Side-chain substitutions in a minibinder against a Bacteroidota RNA-binding protein

The starting design is an 82-residue minibinder that rests two helices, along with parts of its sheet and loops, against a largely helical stretch of an RNA-binding protein from Bacteroidota. All structures and effects on binding described here come from computational prediction, not from experiment.

Target sequence, possibly one domain of the protein: MRRSNTRSISEVIKEYVEAFKLKGKLGEVKVINGWSDVVGEKIAARTLEIKIFNRKLYVKIQSSIIRQELFMIRTELVKRLNEKAGDNVIDDLAFF

Starting binder sequence: SPWTERTELRLPRALAEPLRRAGYRLDVRRDGDGVEVTLYEPDPDRPDDPDAFVQVFHQVFRPEENTERSFLNALLKMSAAQ

Modelled complex:
Amino acid sequence: MRRSNTRSISEVIKEYVEAFKLKGKLGEVKVINGWSDVVGEKIAARTLEIKIFNRKLYVKIQSSIIRQELFMIRTELVKRLNEKAGDNVIDDLAFF
Amino acid sequence: SPWTERTELRLPRALAEPLRRAGYRLDVRRDGDGVEVTLYEPDPDRPDDPDAFVQVFHQVFRPEENTERSFLNALLKMSAAQ
């Protein structure tokens, strides 16, 4: 049981994140962590690289067929990834 | 010093002090090329023992290309330790 006069780890981390302006970067980590949940295990296994720059998610996919299929639904993928992250983190998705 | 101003992954001294003031214990040790970080809280089952602590977080931080991501993931894990 946590002592009643002891600040929680979450409260300390929140203050640290706010002081160092890390909220945006944490959102990016949540989006990247959520990729496999959104696209499923098969597509995640073919994901060679994933990164965010300037609010755009860049994903390197091993299969050209999968890249084409994901590109066709990219607006829905962006929506689901932001929902999983709990924040409006990315505006767009590209494949390379 | 353990866990200092290295460029690849940072758990800066500014976080360690607020944790200590909040009653936690932070143990940082070198582990090969990386740093092992362990966080303890007062043992809720032994509130009268000032030396009783339990581990609530443990991670080895490696000096690799994606150390910022590893650090941010660690912050998420520490926040979830409640």
């Amino acid at each position: 049981m946590r002592r009643s006069n002891t600040r929680s780890i979450s409260e300390v981390i929140k203050e640290y994140v706010e002081a160092f302006k890390l909220k945006g970067k944490l959102g990016e980590v949540k989006v990247i962590n959520g990729w496999s949940d959104v696209v499923g295990e098969k597509i995640a296994a073919r994901t060679l690289e994933i990164k965010i720059f300037n609010r755009k998610l860049y994903v390197k996919i091993q299969s050209s067929i999968i890249r084409q299929e994901l590109f066709m639904i990219r607006t829905e993928l962006v929506k689901r990834l932001n929902e999983k992250a709990g924040d409006n983190v990315i505006d767009d998705l590209a494949f390379f | 010093s353990p866990w200092t101003e290295r460029t690849e992954l940072r758990l800066p001294r500014a976080l360690a002090e607020p944790l200590r003031r909040a009653g936690y214990r932070l143990d940082v040790r070198r582990d090969g090329d990386g740093v092992e970080v362990t966080l303890y809280e007062p043992d809720p089952d032994r509130p009268d023992d000032p030396d009783a602590f339990v581990q609530v977080f443990h991670q080895v931080f490696r000096p690799e290309e994606n150390t910022e991501r590893s650090f941010l993931n660690a912050l998420l894990k520490m926040s979830a330790a409640q």

On the binder's first helix, Ala14, Leu15 and Leu19 cover target Val12, Ile13, Tyr16 and Phe20. On its second, Phe71, Leu72, Leu75 and Leu76 lie along a surface that includes target Ile13, Tyr16, Leu26 and Val29, while Glu68 forms a salt bridge with target Lys25. Binder Tyr24, Leu39 and Gln82 gather around target Ile9. Each mutant is made from, and compared with, the best design so far, called the reference. Residues belong to the binder unless marked as the target's.

1. Leu15Val, Arg69Val and Leu75Ile together are predicted to diminish binding greatly. In the reference, both leucines lie against target Ile13 and Tyr16, while Arg69 only grazes target Val29, Ile32 and Ile50. The mutant cannot be placed reliably on the target. Its β-branched side chains may suit the helices and this hydrophobic patch less well, but their effects cannot be separated.

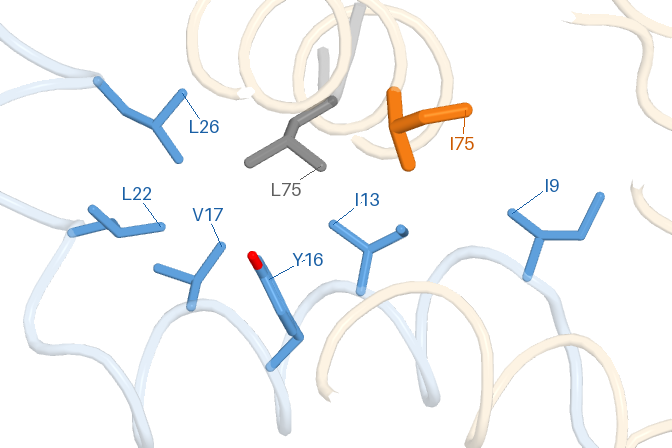
Leu75Ile is overlaid on the reference pose near target Ile13, Tyr16 and Leu26, with the old side chain gray, the new one orange and target residues blue. Here and below, any dashes link polar atoms that lie close in one sampled model; the description keeps to bonds found in a majority of the models.

2. With Leu11Ala, predicted binding is stronger, and the mutant becomes the reference. Leu11, in the first helix, has no consistent target contact, whereas Ala11 hydrogen-bonds through its backbone to target Tyr16. Arg69 also settles against target Val29. The smaller side chain plausibly lets the tyrosine approach the main chain.

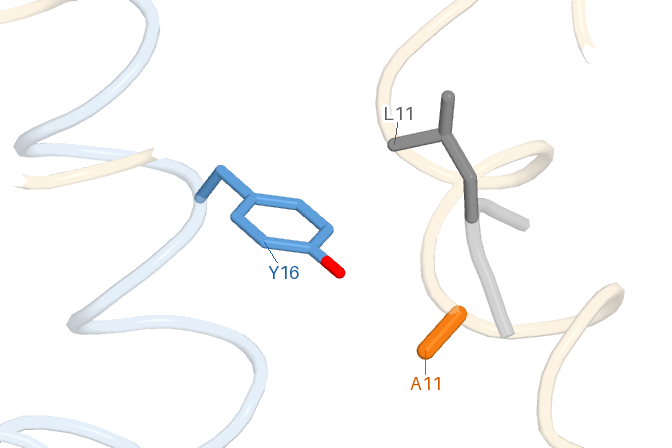
Leu11Ala is shown beside target Tyr16.

3. Pro42Phe makes predicted binding much weaker. Pro42, in the second strand, rests against target Arg3, and no dependable complex emerges with phenylalanine. The bulky ring may fit poorly, or proline's restraint on the backbone may matter.

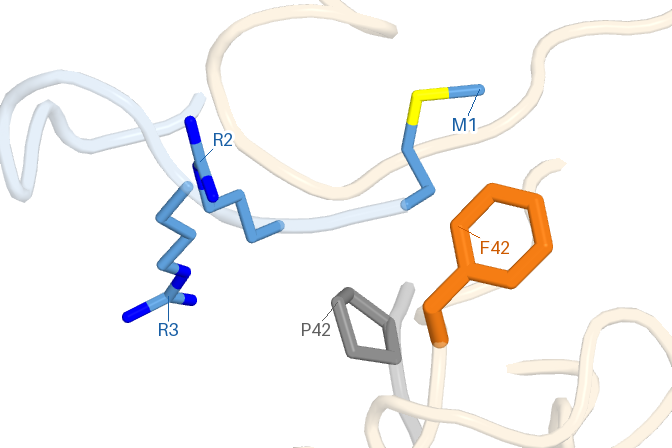
Pro42Phe is shown with target Met1, Arg2 and Arg3.

4. The pair Leu76Lys and Gln82Lys is predicted to diminish binding sharply. Leu76 contacts target Leu26 and Lys30, and the terminal Gln82 contacts target Ile9; the mutant's placement is uncertain. Positive charge is probably unwelcome beside these hydrophobic residues and the target lysine, though either substitution could be responsible.

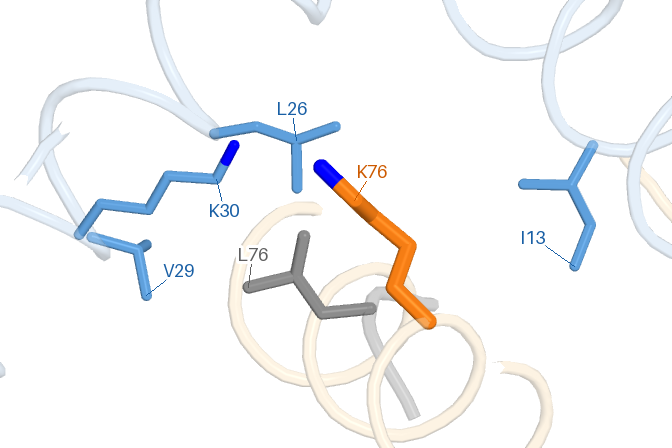
Leu76Lys is overlaid on the reference pose near target Leu26, Val29 and Lys30.

5. For Glu68Ser, predicted binding is far weaker. Glu68 both lies against target Lys25 and pairs with its charge, and without it no trustworthy binding mode is found. Serine is short and neutral, so loss of the salt bridge is a likely cause.

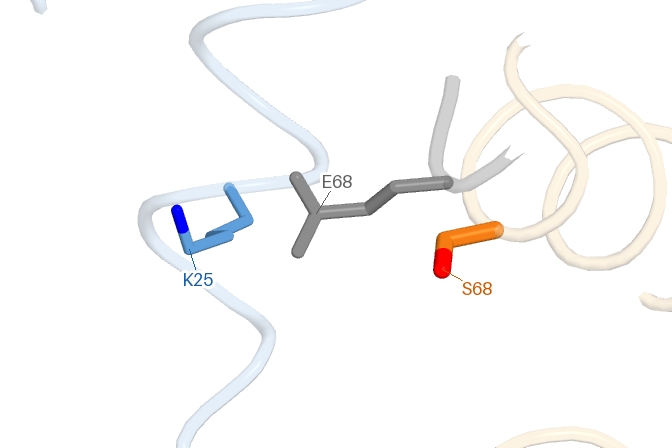
Glu68Ser is overlaid on the reference pose beside target Lys25.

6. Pro18Phe with Ser79Ala is predicted to boost binding, and both are carried forward. Pro18 only brushes target Val12, whereas Phe18 extends from the first helix onto target Glu15, Tyr16 and Ala19. In the second helix, Ala79 turns a marginal contact with target Ile13 into close packing, and Tyr24 also gains target Ser8. Added nonpolar burial could explain the result, although neither substitution is tested alone.

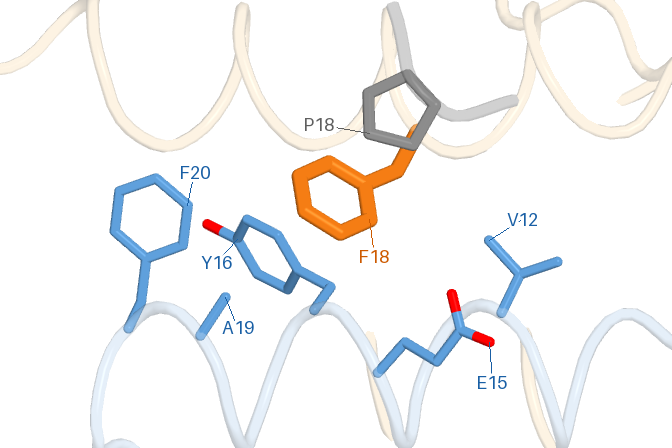
Pro18Phe is shown with target Val12, Glu15, Tyr16, Ala19 and Phe20.

7. Combining Pro12Ile, Leu19Met and Leu75Phe leaves predicted binding much weaker. In the reference, Pro12 scarcely reaches target Tyr16, Leu19 covers target Val12, and Leu75 meets target Ile13 and Tyr16. The mutant has no well-defined position. Since all three remain nonpolar, shape seems to matter beyond hydrophobicity.

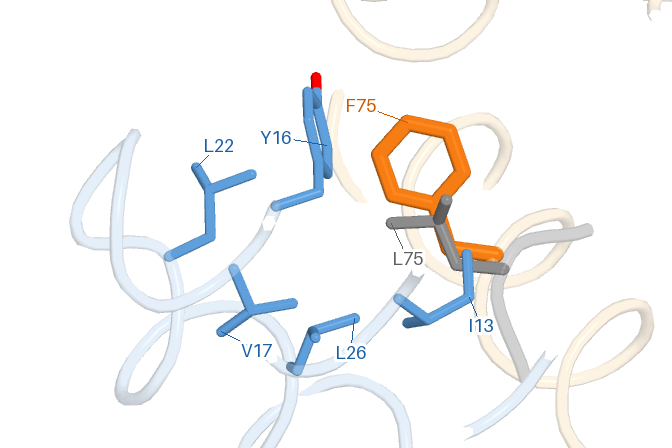
Leu75Phe is shown among target Ile13, Tyr16, Val17, Leu22 and Leu26.

8. Leu39Val and Gln82Arg are predicted to diminish binding greatly. Leu39, in the second strand, and Gln82 both touch target Ile9, with Gln82 also meeting target Ser8. The new contacts cannot be assigned with confidence, but a shorter side chain or an added charge may disturb the enclosure of that isoleucine.

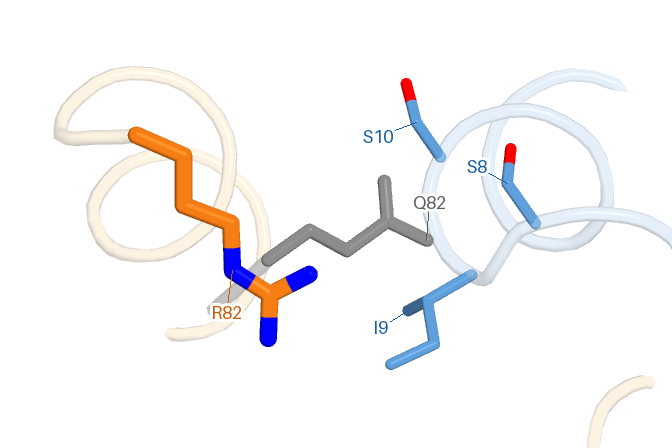
Gln82Arg is overlaid on the reference pose near target Ser8, Ile9 and Ser10.

9. With Ala11Ser and Leu15Trp, predicted binding is far weaker. Both original residues engage target Tyr16, Ala11 through its backbone and Leu15 through its side chain. The mutant yields no reliable arrangement; tryptophan may crowd the site, although a contribution from serine cannot be excluded.

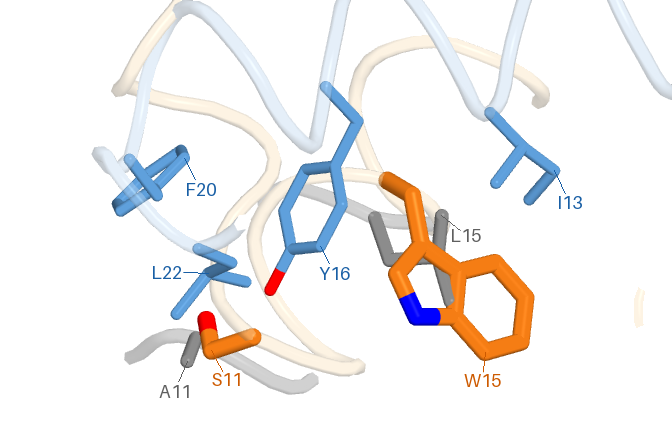
Leu15Trp and Ala11Ser are overlaid on the reference pose near target Ile13, Tyr16 and Phe20.

10. Tyr24Ile plus Phe71Val is predicted to diminish binding severely. From its loop, Tyr24 contacts target Thr6, Ser8 and Ile9 and hydrogen-bonds to the backbone of target Arg7 and Ile9, while Phe71 leans on target Tyr16. The mutant's docking is unresolved. Smaller aliphatic side chains presumably cannot replace the rings' reach or the tyrosine's hydroxyl.

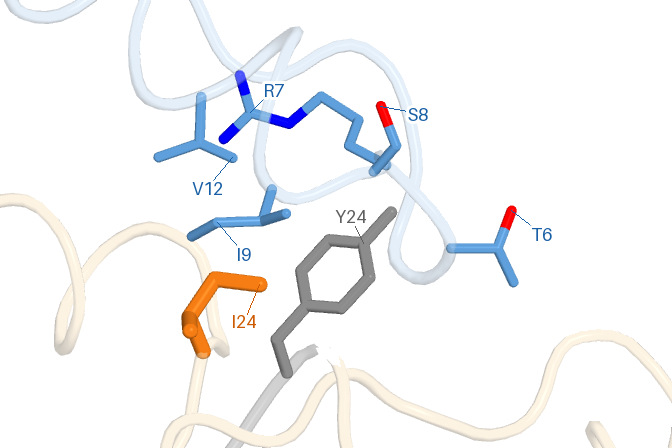
Tyr24Ile is shown with target Thr6, Arg7, Ser8, Ile9 and Val12.

11. Arg62Gly gives much weaker predicted binding. Neither residue at this loop position keeps a target contact, and the only loss is that of Gln82 against target Ser8. The contacts do not account for so large an effect, though glycine may loosen the loop.

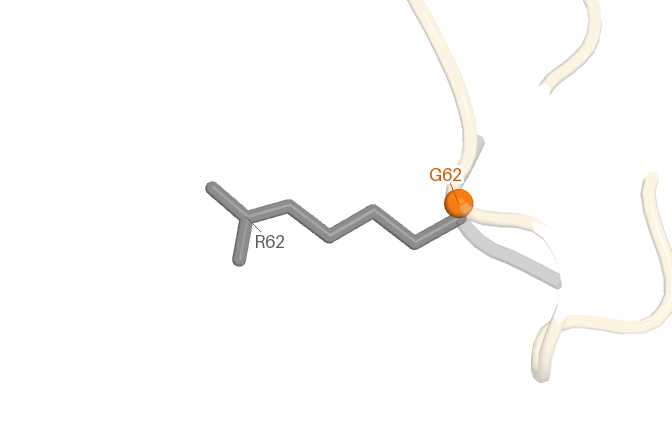
Arg62Gly is shown with the reference binder overlaid on the mutant's pose and no target residue close enough to draw.

12. Phe18Asn and Leu39Phe together make predicted binding far weaker. Asn18 gives up the packing on target Glu15, Tyr16 and Ala19 and merely skims target Arg7, Val12 and Tyr16, while Phe39 still meets target Ile9. Tyr24 also loses target Ser8, and Leu75 loses target Ile13. Removing the ring at 18 is a plausible cause, but extra bulk at 39 may contribute.

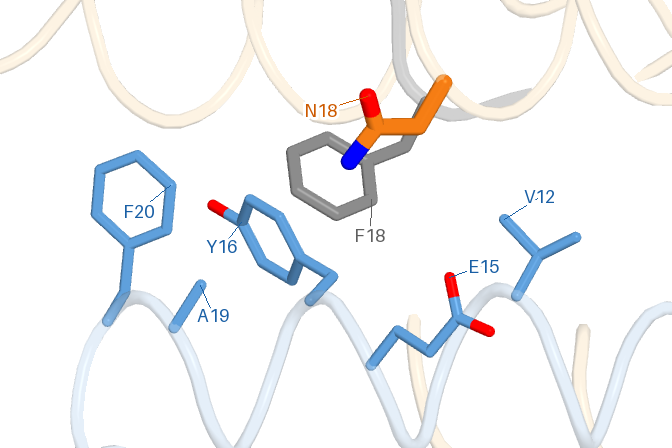
Phe18Asn is shown with target Val12, Glu15, Tyr16, Ala19 and Phe20.

13. Glu8Met with Phe71Tyr is predicted to boost binding, and both enter the reference. Tyr71 keeps the ring contact with target Tyr16 and adds a hydrogen bond to it; position 8, in the first helix, has no lasting contact before or after. Ala79 gains target Ser10, while Leu75 loses target Ile13 and Gln82 loses target Ser8. The new hydroxyl offers an explanation, but its effect is not isolated.

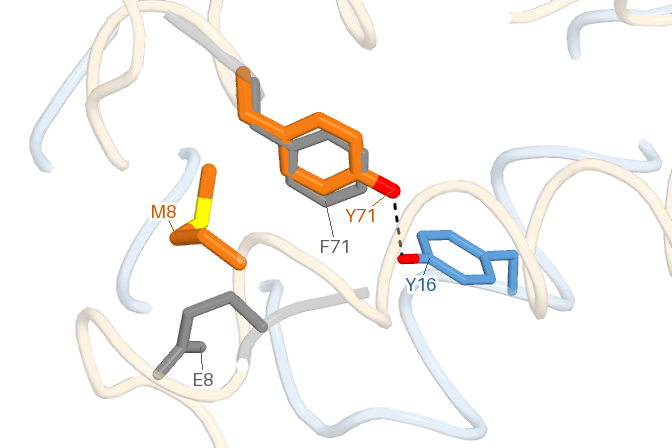
Phe71Tyr and Glu8Met are shown with target Tyr16.

14. For Leu19Ala, Pro42Tyr and Asp49Asn, predicted binding is weaker. Packing fades to glancing contact both at position 19, against target Val12, and at 42, against target Arg3 and Asn5. Asn49 also lacks the backbone hydrogen bond that loop residue Asp49 makes to target Arg3. Any of these losses could contribute.

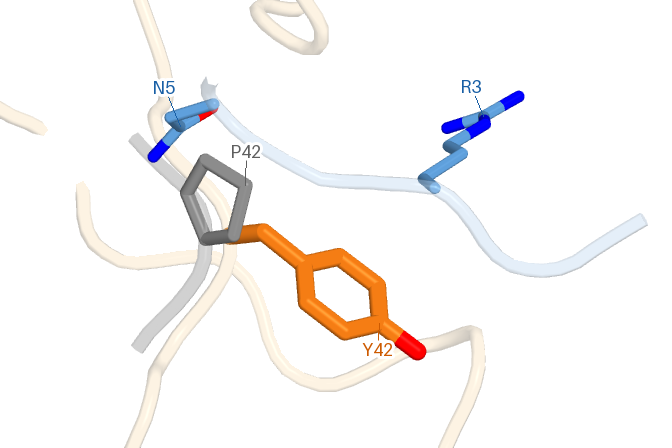
Pro42Tyr is shown with target Arg3 and Asn5.

15. Tyr24Arg, Pro47Ala and Pro50Val are predicted to diminish binding greatly. Tyr24 hydrogen-bonds to the target backbone and lies on target Ser8 and Ile9, whereas the two loop prolines hardly reach target Arg3. No credible complex results. Arginine may be repelled by the target's basic N-terminal segment, and the loop may lose rigidity.

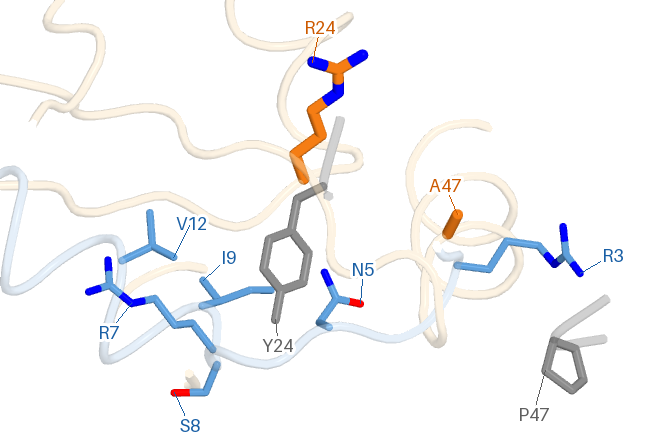
Tyr24Arg and Pro47Ala are overlaid on the reference pose near target Arg3, Arg7, Ser8 and Ile9.

16. With Arg46Leu, Pro47Ser and Gln82Ile, predicted binding is much weaker. Position 46 loses its faint contact with target Arg3, and position 47 stays peripheral. Ile82 still touches target Ile9 but lacks glutamine's hydrogen bond to that residue's backbone, which may explain part of the decline.

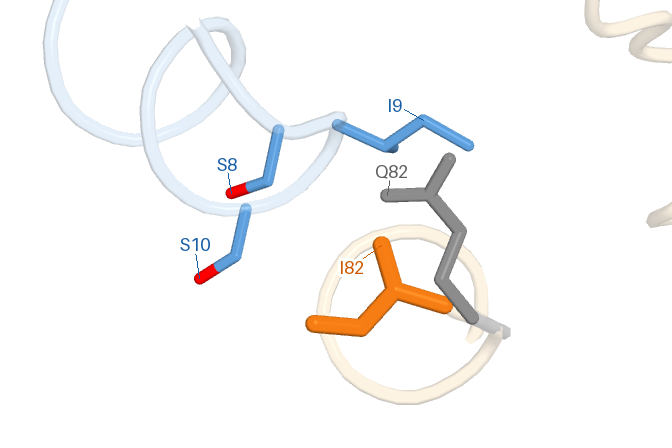
Gln82Ile is shown with target Ser8, Ile9 and Ser10.

17. Arg29Asp, Asp31Leu and Asp33Arg make predicted binding stronger, and all three are retained. These positions, in the first strand and the following loop, have no persistent target contact in either design. Elsewhere, Arg46 gains a backbone hydrogen bond to target Arg3, and Gln82 regains target Ser8. The benefit appears indirect, and the contacts do not reveal its origin.

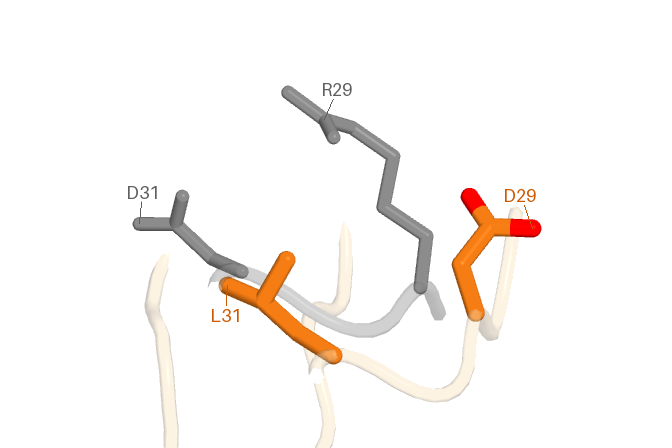
Arg29Asp and Asp31Leu are shown with no target residue close enough to draw.

18. Leu15Lys with Phe53Ile is predicted to diminish binding sharply. Leu15 sits against target Tyr16, while Phe53, in the third strand, only grazes target Arg3. The mutant cannot be positioned with confidence. Burying a charge at 15 is probably costly, although the strand substitution could also unsettle the fold.

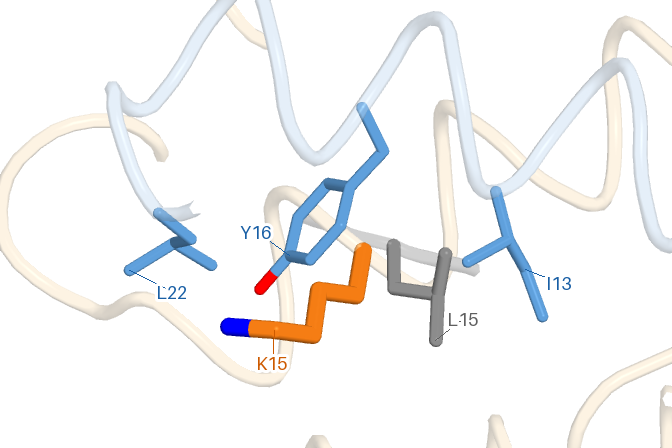
Leu15Lys is overlaid on the reference pose near target Ile13, Tyr16 and Leu22.

19. Asp48Val and Asp49Leu leave predicted binding far weaker. In the reference loop, Asp48 lightly touches target Met1, and the Asp49 backbone hydrogen-bonds to target Arg3. The mutant's binding mode is uncertain. Removing both acids may reshape the loop or reduce its attraction to the target's nearby arginines.

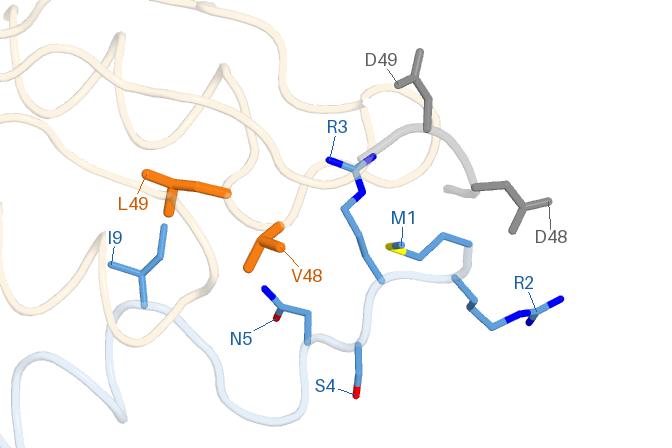
Asp49Leu and Asp48Val are overlaid on the reference pose near target Met1, Arg2 and Arg3.

The best design overall is mutant 17, whose predicted binding is far stronger than that of the starting design and whose interface is modelled with confidence. It carries Glu8Met, Leu11Ala, Pro18Phe, Arg29Asp, Asp31Leu, Asp33Arg, Phe71Tyr and Ser79Ala.

Final binder sequence: SPWTERTMLRAPRALAEFLRRAGYRLDVDRLGRGVEVTLYEPDPDRPDDPDAFVQVFHQVFRPEENTERSYLNALLKMAAAQ

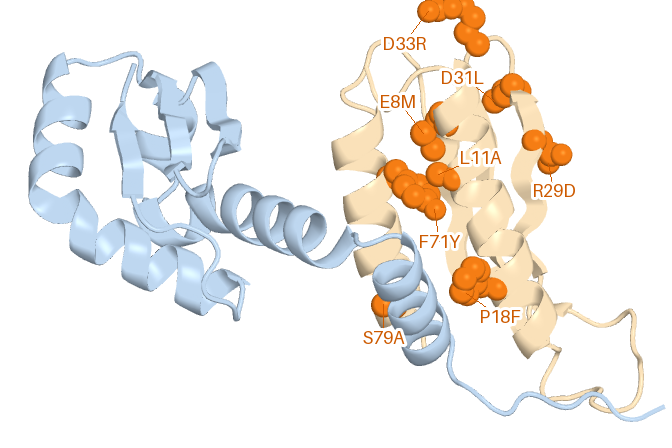
The final complex is shown with the target pale blue, the binder pale orange and the side chains that differ from the start as orange spheres.

The predictions favor a binder that closely surrounds target Tyr16: a small residue at 11 with its backbone available for hydrogen bonding, leucines at 15 and 75, an aromatic ring at 18 and tyrosine at 71. Leucines at 19, 72 and 76 extend the nonpolar surface over target Val12, Leu26 and Val29, and glutamate at 68 pairs with target Lys25. Around target Ile9, the favored arrangement combines Leu39 with Tyr24 and Gln82, which both pack and hydrogen-bond to the target backbone. Target Arg3 is held by Pro42 and by the backbone of an acidic loop, at positions 46, 49 and 52.

The predictions disfavor serine at 68, phenylalanine at 42 and glycine at 62, even though the last makes no steady contact. With less certainty, because the substitutions come in groups, they also argue against new positive charge at 15, 24, 76 or 82, β-branched or aromatic replacements for the interface leucines, loss of the rings at 18, 24 and 71, and hydrophobic residues in place of Asp48 and Asp49.